# Mutating a minibinder against a peroxiredoxin

The target is a thioredoxin-dependent peroxiredoxin from Thermoprotei.

Target sequence: MQCVEEGSLAPDFELADQDGKIFRLSSMRGKYVVLYFYPKAMTRGCTIEAIEFRDSYQKILSLGAVVVGVSKDSIDSIKKFSQKYGLPFTLLSDPEGVVIKQYCVQGPFGLARRVTFLIDDKGIVRKKWNKVNPLGHAMEVIKEIEALRGG

Starting minibinder: GIERVRRRLIELFERARDEGIPRRAMLEIVRLLKELLRLKGEPDQEIKNLIDLLEFYIKNPDHKDLEENPDTGEKYIPLNEEAVRKLKDIVRQ

Modelled complex:
Amino acid sequence: MQCVEEGSLAPDFELADQDGKIFRLSSMRGKYVVLYFYPKAMTRGCTIEAIEFRDSYQKILSLGAVVVGVSKDSIDSIKKFSQKYGLPFTLLSDPEGVVIKQYCVQGPFGLARRVTFLIDDKGIVRKKWNKVNPLGHAMEVIKEIEALRGG
Amino acid sequence: GIERVRRRLIELFERARDEGIPRRAMLEIVRLLKELLRLKGEPDQEIKNLIDLLEFYIKNPDHKDLEENPDTGEKYIPLNEEAVRKLKDIVRQ
């Protein structure tokens, strides 16, 4: 069994975003990707996490990174979530749990656990946060990107 | 103490294997999970995530993730064996 770990190439995938457009991970080469998995749109922890990424998003973009969130929610659900909280980044719908399973982040009820992967501009996983606390997580991620890009 | 709360949670998850988790069980599980956090005396994000999820379904009883017992009309979270195992693991940590 091979789960996604630090130092490995992040498995490629395609999922629809909140607007129904297909996202492919391998198309993001040249940028860092903050790929975060979360259990369920509109729940307390997931809302805190998304808002903190929203509020930090200009800084994340300035570091050459993008945020991509994945959950088992439907396209309609992630669209409502994005619209309600003004989320400027990509949310992806994995209703069959295929990517969630591929990344070994499946939790109870088949929903994703709260796990974040920082993927560099060559597609390599540089950091995995396996038990994310949503409070303060966006700053953790920024700190890690800064360390990797400039030391 | 803490072991009695864990044992009760495990019992509730095991009963839920056959019937799912109806709203009244969601309420009891949330109460016990909050007590478990208090007794542990340290953060446990997996328990917090589970509380958040159950409270979401408690507040949203018509959500499409919930199934309905056709004989009684009662809404419930459906479970399978893997879900029961994962729920037990969360509370045993």

All structures here, and every rise or fall in binding, are computed predictions that no measurement has confirmed.

1. What happens when P43, in a binder loop, becomes isoleucine? P43I is predicted to be harmless. Neither side chain keeps a steady contact with the target, so the interface probably has little to respond to. The starting design remains the template, the best design so far, on which each round builds.

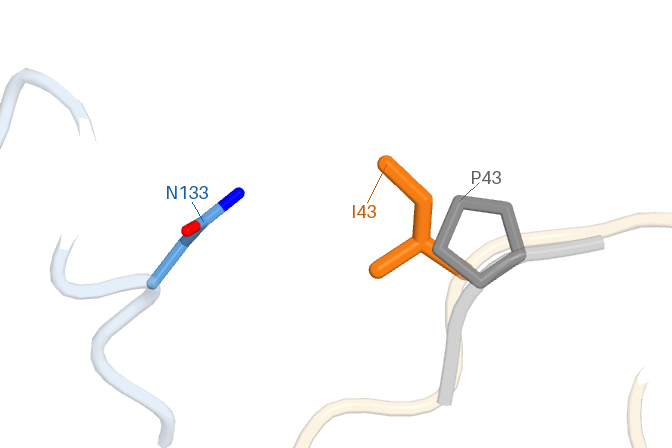
P43I is shown with the target's N133, the old side chain in gray, the new one in orange and the target in blue. In every panel, a dashed line is a polar contact in that particular model; the description keeps to bonds found in a majority of the models.

2. How does I77V, which trims a loop residue by one carbon, compare? It makes no predicted difference. Valine rests against the target's F109 as isoleucine does, so either branched, nonpolar side chain seems to serve. The binder's Y57 loses contact with target K40, and the template stays.

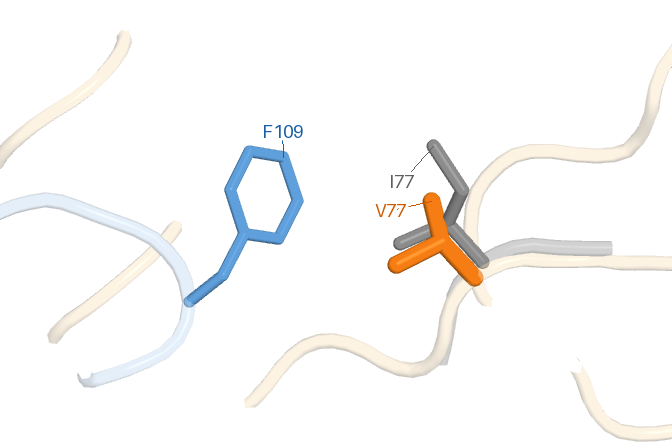
I77V is shown with the target's F109.

3. What about K86L, in the binder's helix 4? This is a predicted gain, and it enters the template. Lysine lies against target G107 and P108 and hydrogen-bonds to the backbone of Q106; leucine keeps only the packing. Perhaps this uncharged stretch prefers a neutral partner. Elsewhere, binder L53 reaches target P39, while binder F56 leaves target M42.

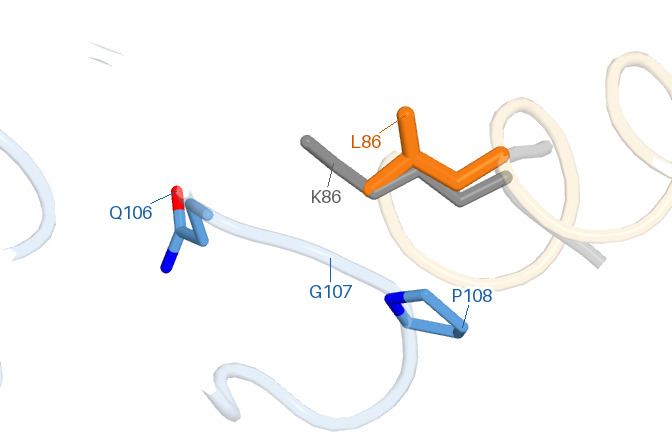
K86L is shown with the target's Q106, G107 and P108.

4. How do Q45R in helix 3, D65E in a loop and L87V in helix 4 fare together? The predicted loss is large, and the template is unchanged. In the template, Q45 touches target N133 and P134, D65 forms a salt bridge with target K40, and L87 covers target P108 and F109. The variant cannot be placed reliably on the target, so we cannot tell which mutation matters.

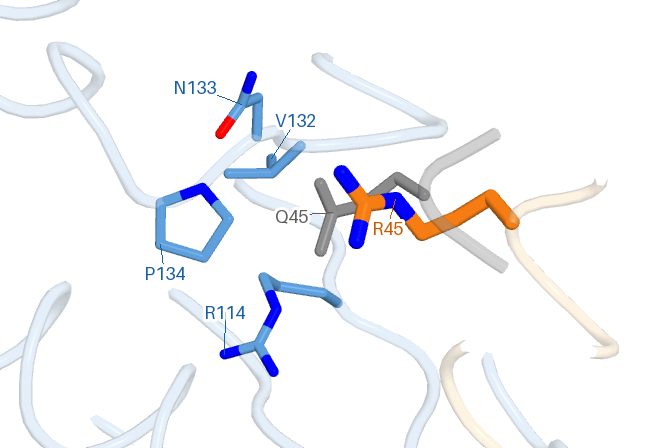
Q45R is shown with the target's R114, V132, N133 and P134.

5. What does L86H do? It is predicted to be harmless, with no advantage to carry forward. Histidine meets target G107 and P108 just as leucine does, suggesting that a mostly neutral ring can stand in for a hydrocarbon here. Binder K64 gains a hydrogen bond to target S77, and binder L53 loses target P39.

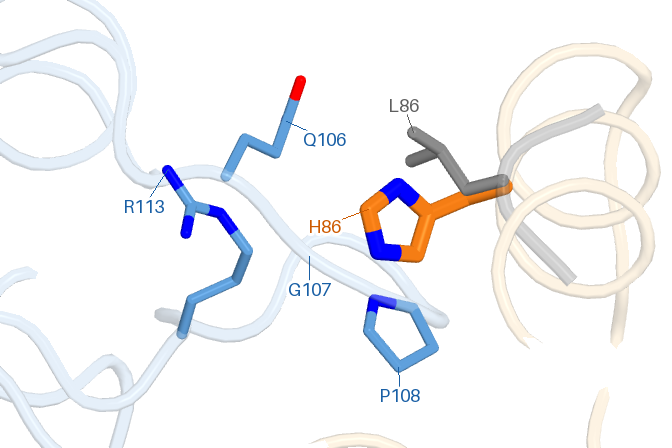
L86H is shown with the target's Q106, G107, P108 and R113.

6. Where do Q45S, F56H and L87Q take us? Together they are predicted to be harmful, so we keep the template. S45 trades packing on target N133 and P134 for a hydrogen bond to the V132 backbone. In helix 3, H56 touches target M42 and T43, where phenylalanine touches K40 and T43. Q87 retains target P108 and F109 and bonds to the latter's backbone. The new hydrogen bonds may not repay the cost of putting polar groups where nonpolar ones pack.

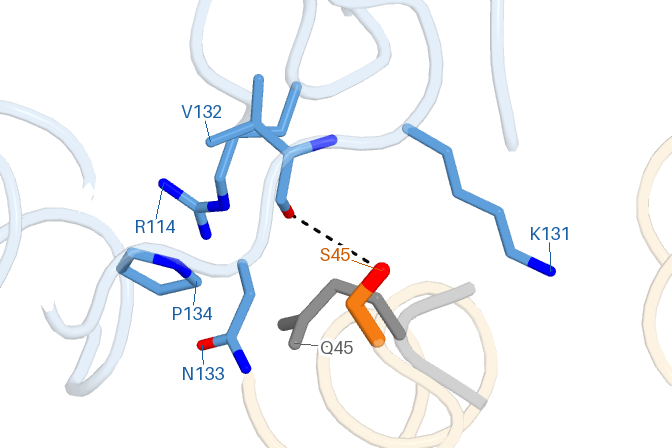
Q45S is shown with the target's R114, K131, V132, N133 and P134.

7. And if we combine D52S and L53Y in helix 3 with H63D in a loop? A large predicted loss follows, and none is kept. The template's D52 hydrogen-bonds to the backbone of target G45, L53 sits among target P39, K40, F109 and L111, and H63 touches target K40. Tyrosine might crowd that site, but with no dependable model of the complex, this is a guess.

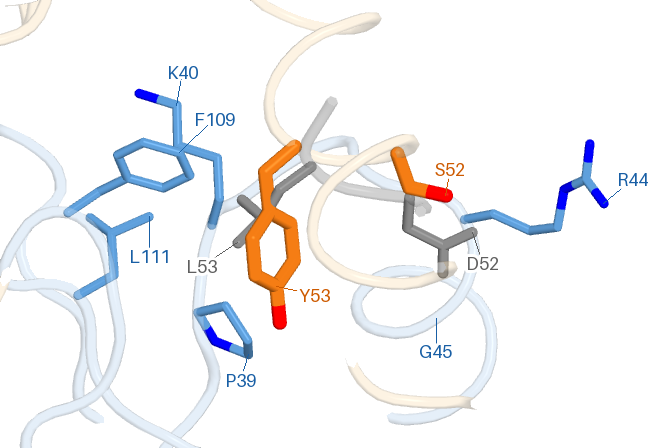
L53Y and D52S are shown with the target's P39, K40, R44, G45, F109 and L111.

8. What comes of E46D in helix 3, with L87H and I90N in helix 4? The set is predicted to be very harmful and is dropped. Position 46 switches its salt bridge from target R113 to K131. H87 keeps target P108 but loses F109, and N90 gives up isoleucine's contact with P108. Thinner nonpolar cover over these two rings is a plausible cause, though no mutation is isolated.

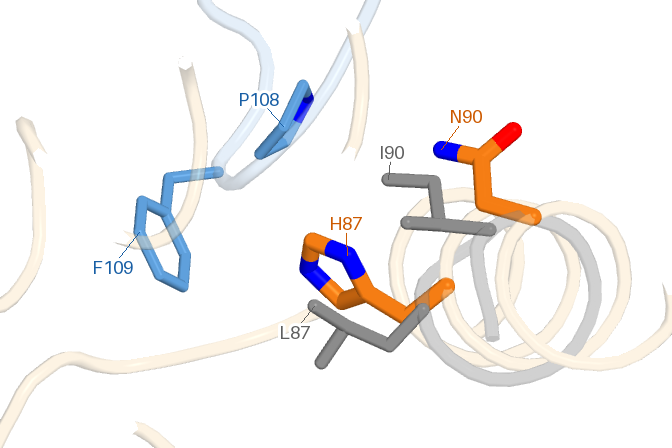
L87H and I90N are shown with the target's P108 and F109.

9. How does the binder respond to Y57F in helix 3, plus A83L and L87I in helix 4? We see a large predicted loss, and the template stands. Position 57 moves from target K40 to F109. Alanine 83 only grazes F109, whereas leucine presses on both it and P108. Meanwhile I87 has no stable contact, and binder L79 and L86 lose theirs. The contacts seem to be redistributed, with L83 possibly displacing its neighbours.

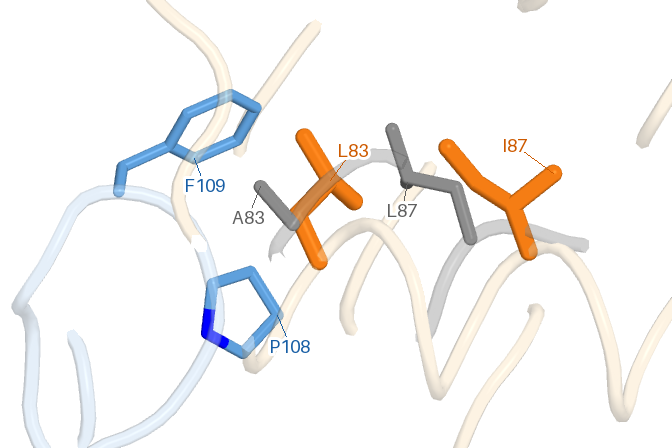
A83L and L87I are shown with the target's P108 and F109, with the old binder laid onto the new pose.

10. What if helix 3 takes E46W, D52Q and F56Y at once? The result is a predicted loss, leaving the template in place. The binder sits differently, and none of the new residues holds a steady contact. Gone are E46's salt bridge to target R113, D52's bond to the target G45 backbone and F56's packing against target K40 and T43. Together these may help set the binder's orientation.

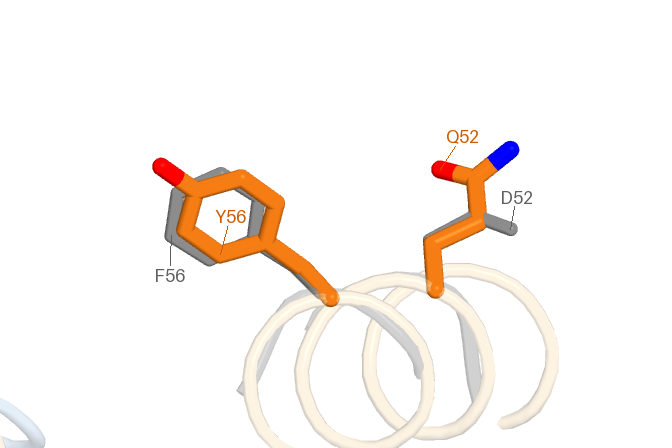
F56Y and D52Q are shown with the old binder laid onto the new pose and no target residue near enough to draw.

11. What does A83T bring to helix 4? It is predicted to be helpful and joins the template. Where alanine hardly reaches target F109, threonine packs against P108 and F109 and hydrogen-bonds to the F109 backbone. Its compact mix of methyl and hydroxyl probably suits a nonpolar surface with an available backbone group. The gain comes even though binder L50 eases off target F109 and binder L53 leaves target P39.

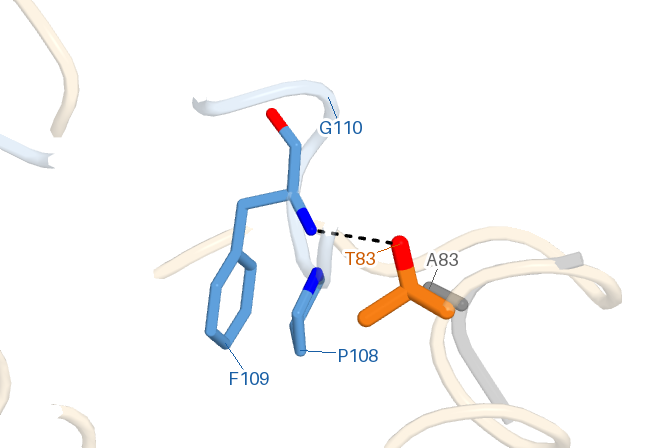
A83T is shown with the target's P108, F109 and G110.

12. How do L50I in helix 3, L79Q in a loop and L86F in helix 4 compare? They give a predicted loss and are not retained. Position 50 shifts its faint contact from target F109 to P108, and Q79 only brushes the F109 that leucine packs against. F86 adds target R113 to G107 and P108, but binder L87 and I90 come away from that loop. The bulky ring may prop helix 4 off the target, although the three effects cannot be separated.

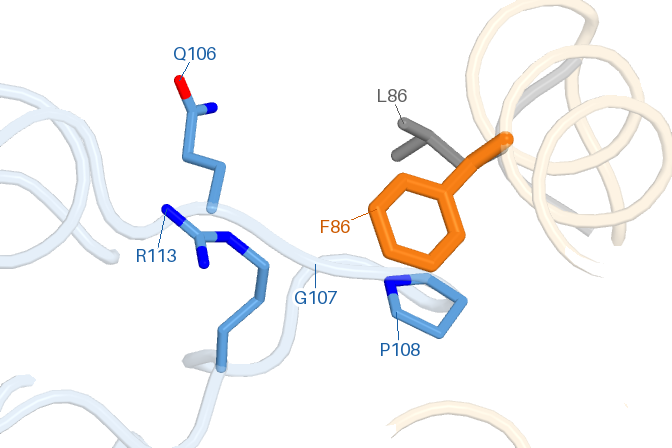
L86F is shown with the target's Q106, G107, P108 and R113.

13. What about L50K alone? It is predicted to be very harmful, so leucine stays. L50 scarcely touches target F109, yet with lysine no convincing bound arrangement emerges. That light contact does not explain so large an effect. The charge may be poorly tolerated beside the target's nonpolar loop, or leucine may support the binder's own fold.

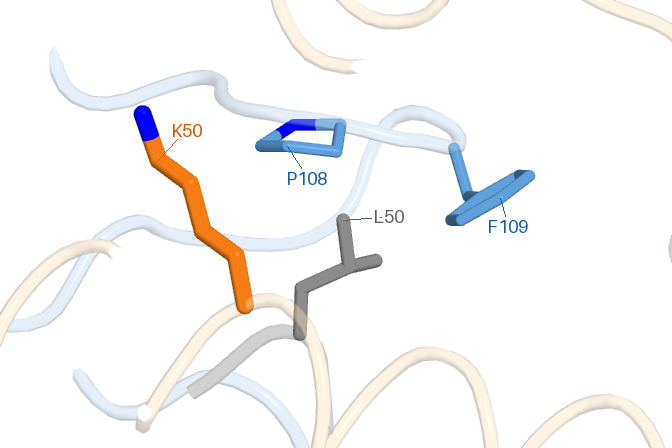
L50K is shown with the target's P108 and F109.

14. What follows from Q45M and E46F in helix 3, with E82S in helix 4? The predicted loss is large, and the template carries on. Its Q45 lies against target N133 and P134, E46 skims target R113 and K131, and E82 skims target Q106. The variant's placement is too uncertain to give new contacts. Removing two acids may work against this positively charged surface.

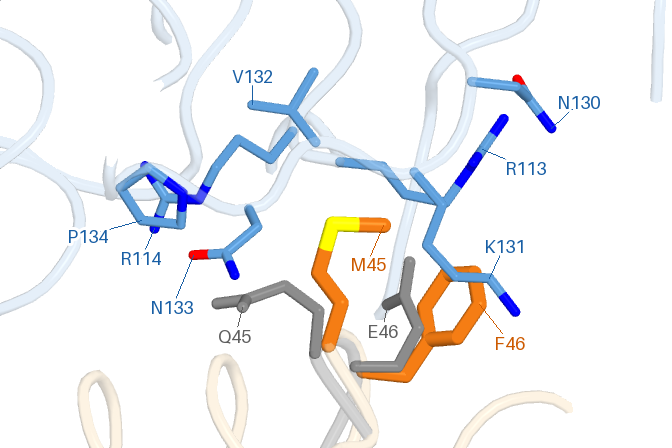
Q45M and E46F are shown with the target's R113, R114 and N130 to P134, with the variant laid onto the earlier design's pose.

15. How do Q45P and N49D in helix 3 fare alongside L79V? The combination is predicted to be helpful, and all three enter the template. P45 fits against target K131, V132 and N133, where glutamine meets N133 and P134. D49 turns asparagine's hydrogen bond with target R114 into a salt bridge, and V79 keeps leucine's contact with target F109. Binder E46 also settles against target K131. Charge pairing and proline's rigidity could both contribute, but the credit belongs to the set.

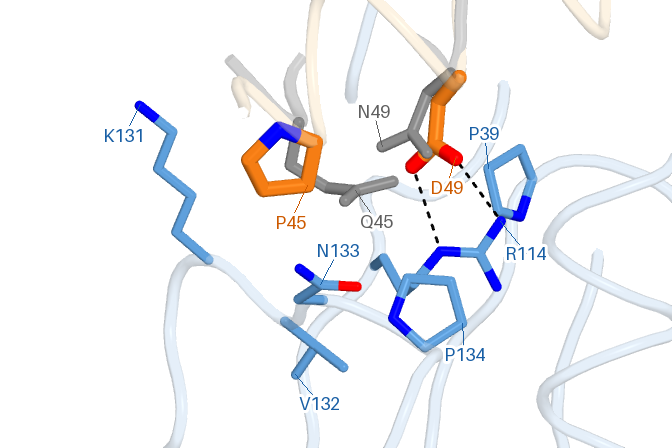
Q45P and N49D are shown with the target's P39, R114 and K131 to P134.

16. What happens with L53A? It is predicted to be harmless but no improvement, so the template keeps leucine. L53 contacts target K40, F109 and L111, while alanine only just reaches L111. Neighbours may compensate: binder D49 picks up target P39, binder L50 packs against target F109, and binder E46 forms a salt bridge with target K131. A residue rich in contacts need not be essential.

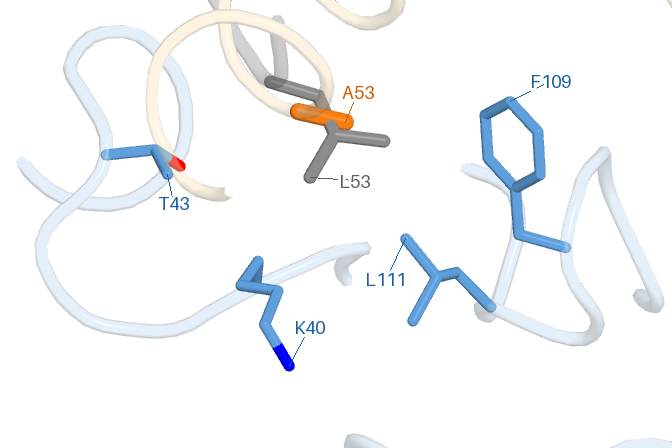
L53A is shown with the target's K40, T43, F109 and L111.

The best design is the one from round 15, carrying Q45P, N49D, L79V, A83T and K86L, with a large predicted gain over the start.

Final sequence: GIERVRRRLIELFERARDEGIPRRAMLEIVRLLKELLRLKGEPDPEIKDLIDLLEFYIKNPDHKDLEENPDTGEKYIPVNEETVRLLKDIVRQ

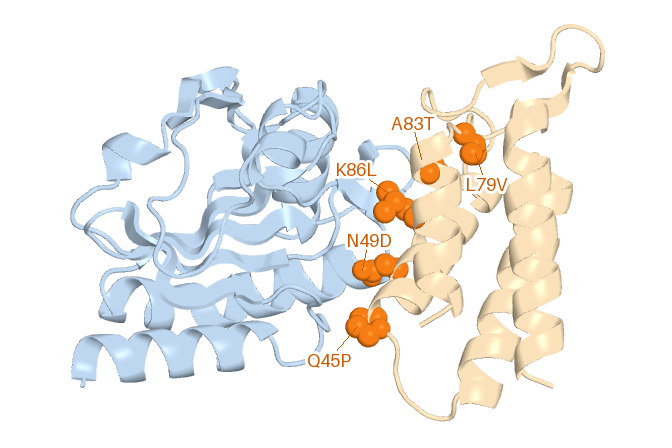
The whole final complex is shown with the target in pale blue, the binder in pale orange and the side chains that differ from the start as orange spheres.

So what does this target want? The predictions favor close, largely nonpolar cover for its G107, P108 and F109. Binder I21, L53, I77 and V79 surround F109, while L86, L87 and I90 lie on P108. The clearest single gains come from threonine at 83, which both packs and bonds to the backbone, and leucine at 86, where histidine does about as well. Position 77 accepts valine, and 53 accepts alanine.

Around that patch, the predictions favor acids near the target's positive charges: binder D49 with R114, D65 with K40, and D52 beside R44 and the G45 backbone. Binder F56 and Y57 rest on target K40, and P45 lies along target K131 to N133. Support for these comes from modelled contacts and combined mutations, so it is less direct.

The clearest thing to avoid is lysine at binder position 50. Every variant that replaces L87, E46, D52 or F56 also shows a predicted loss, but always alongside other mutations, so those positions call for caution without being proven essential.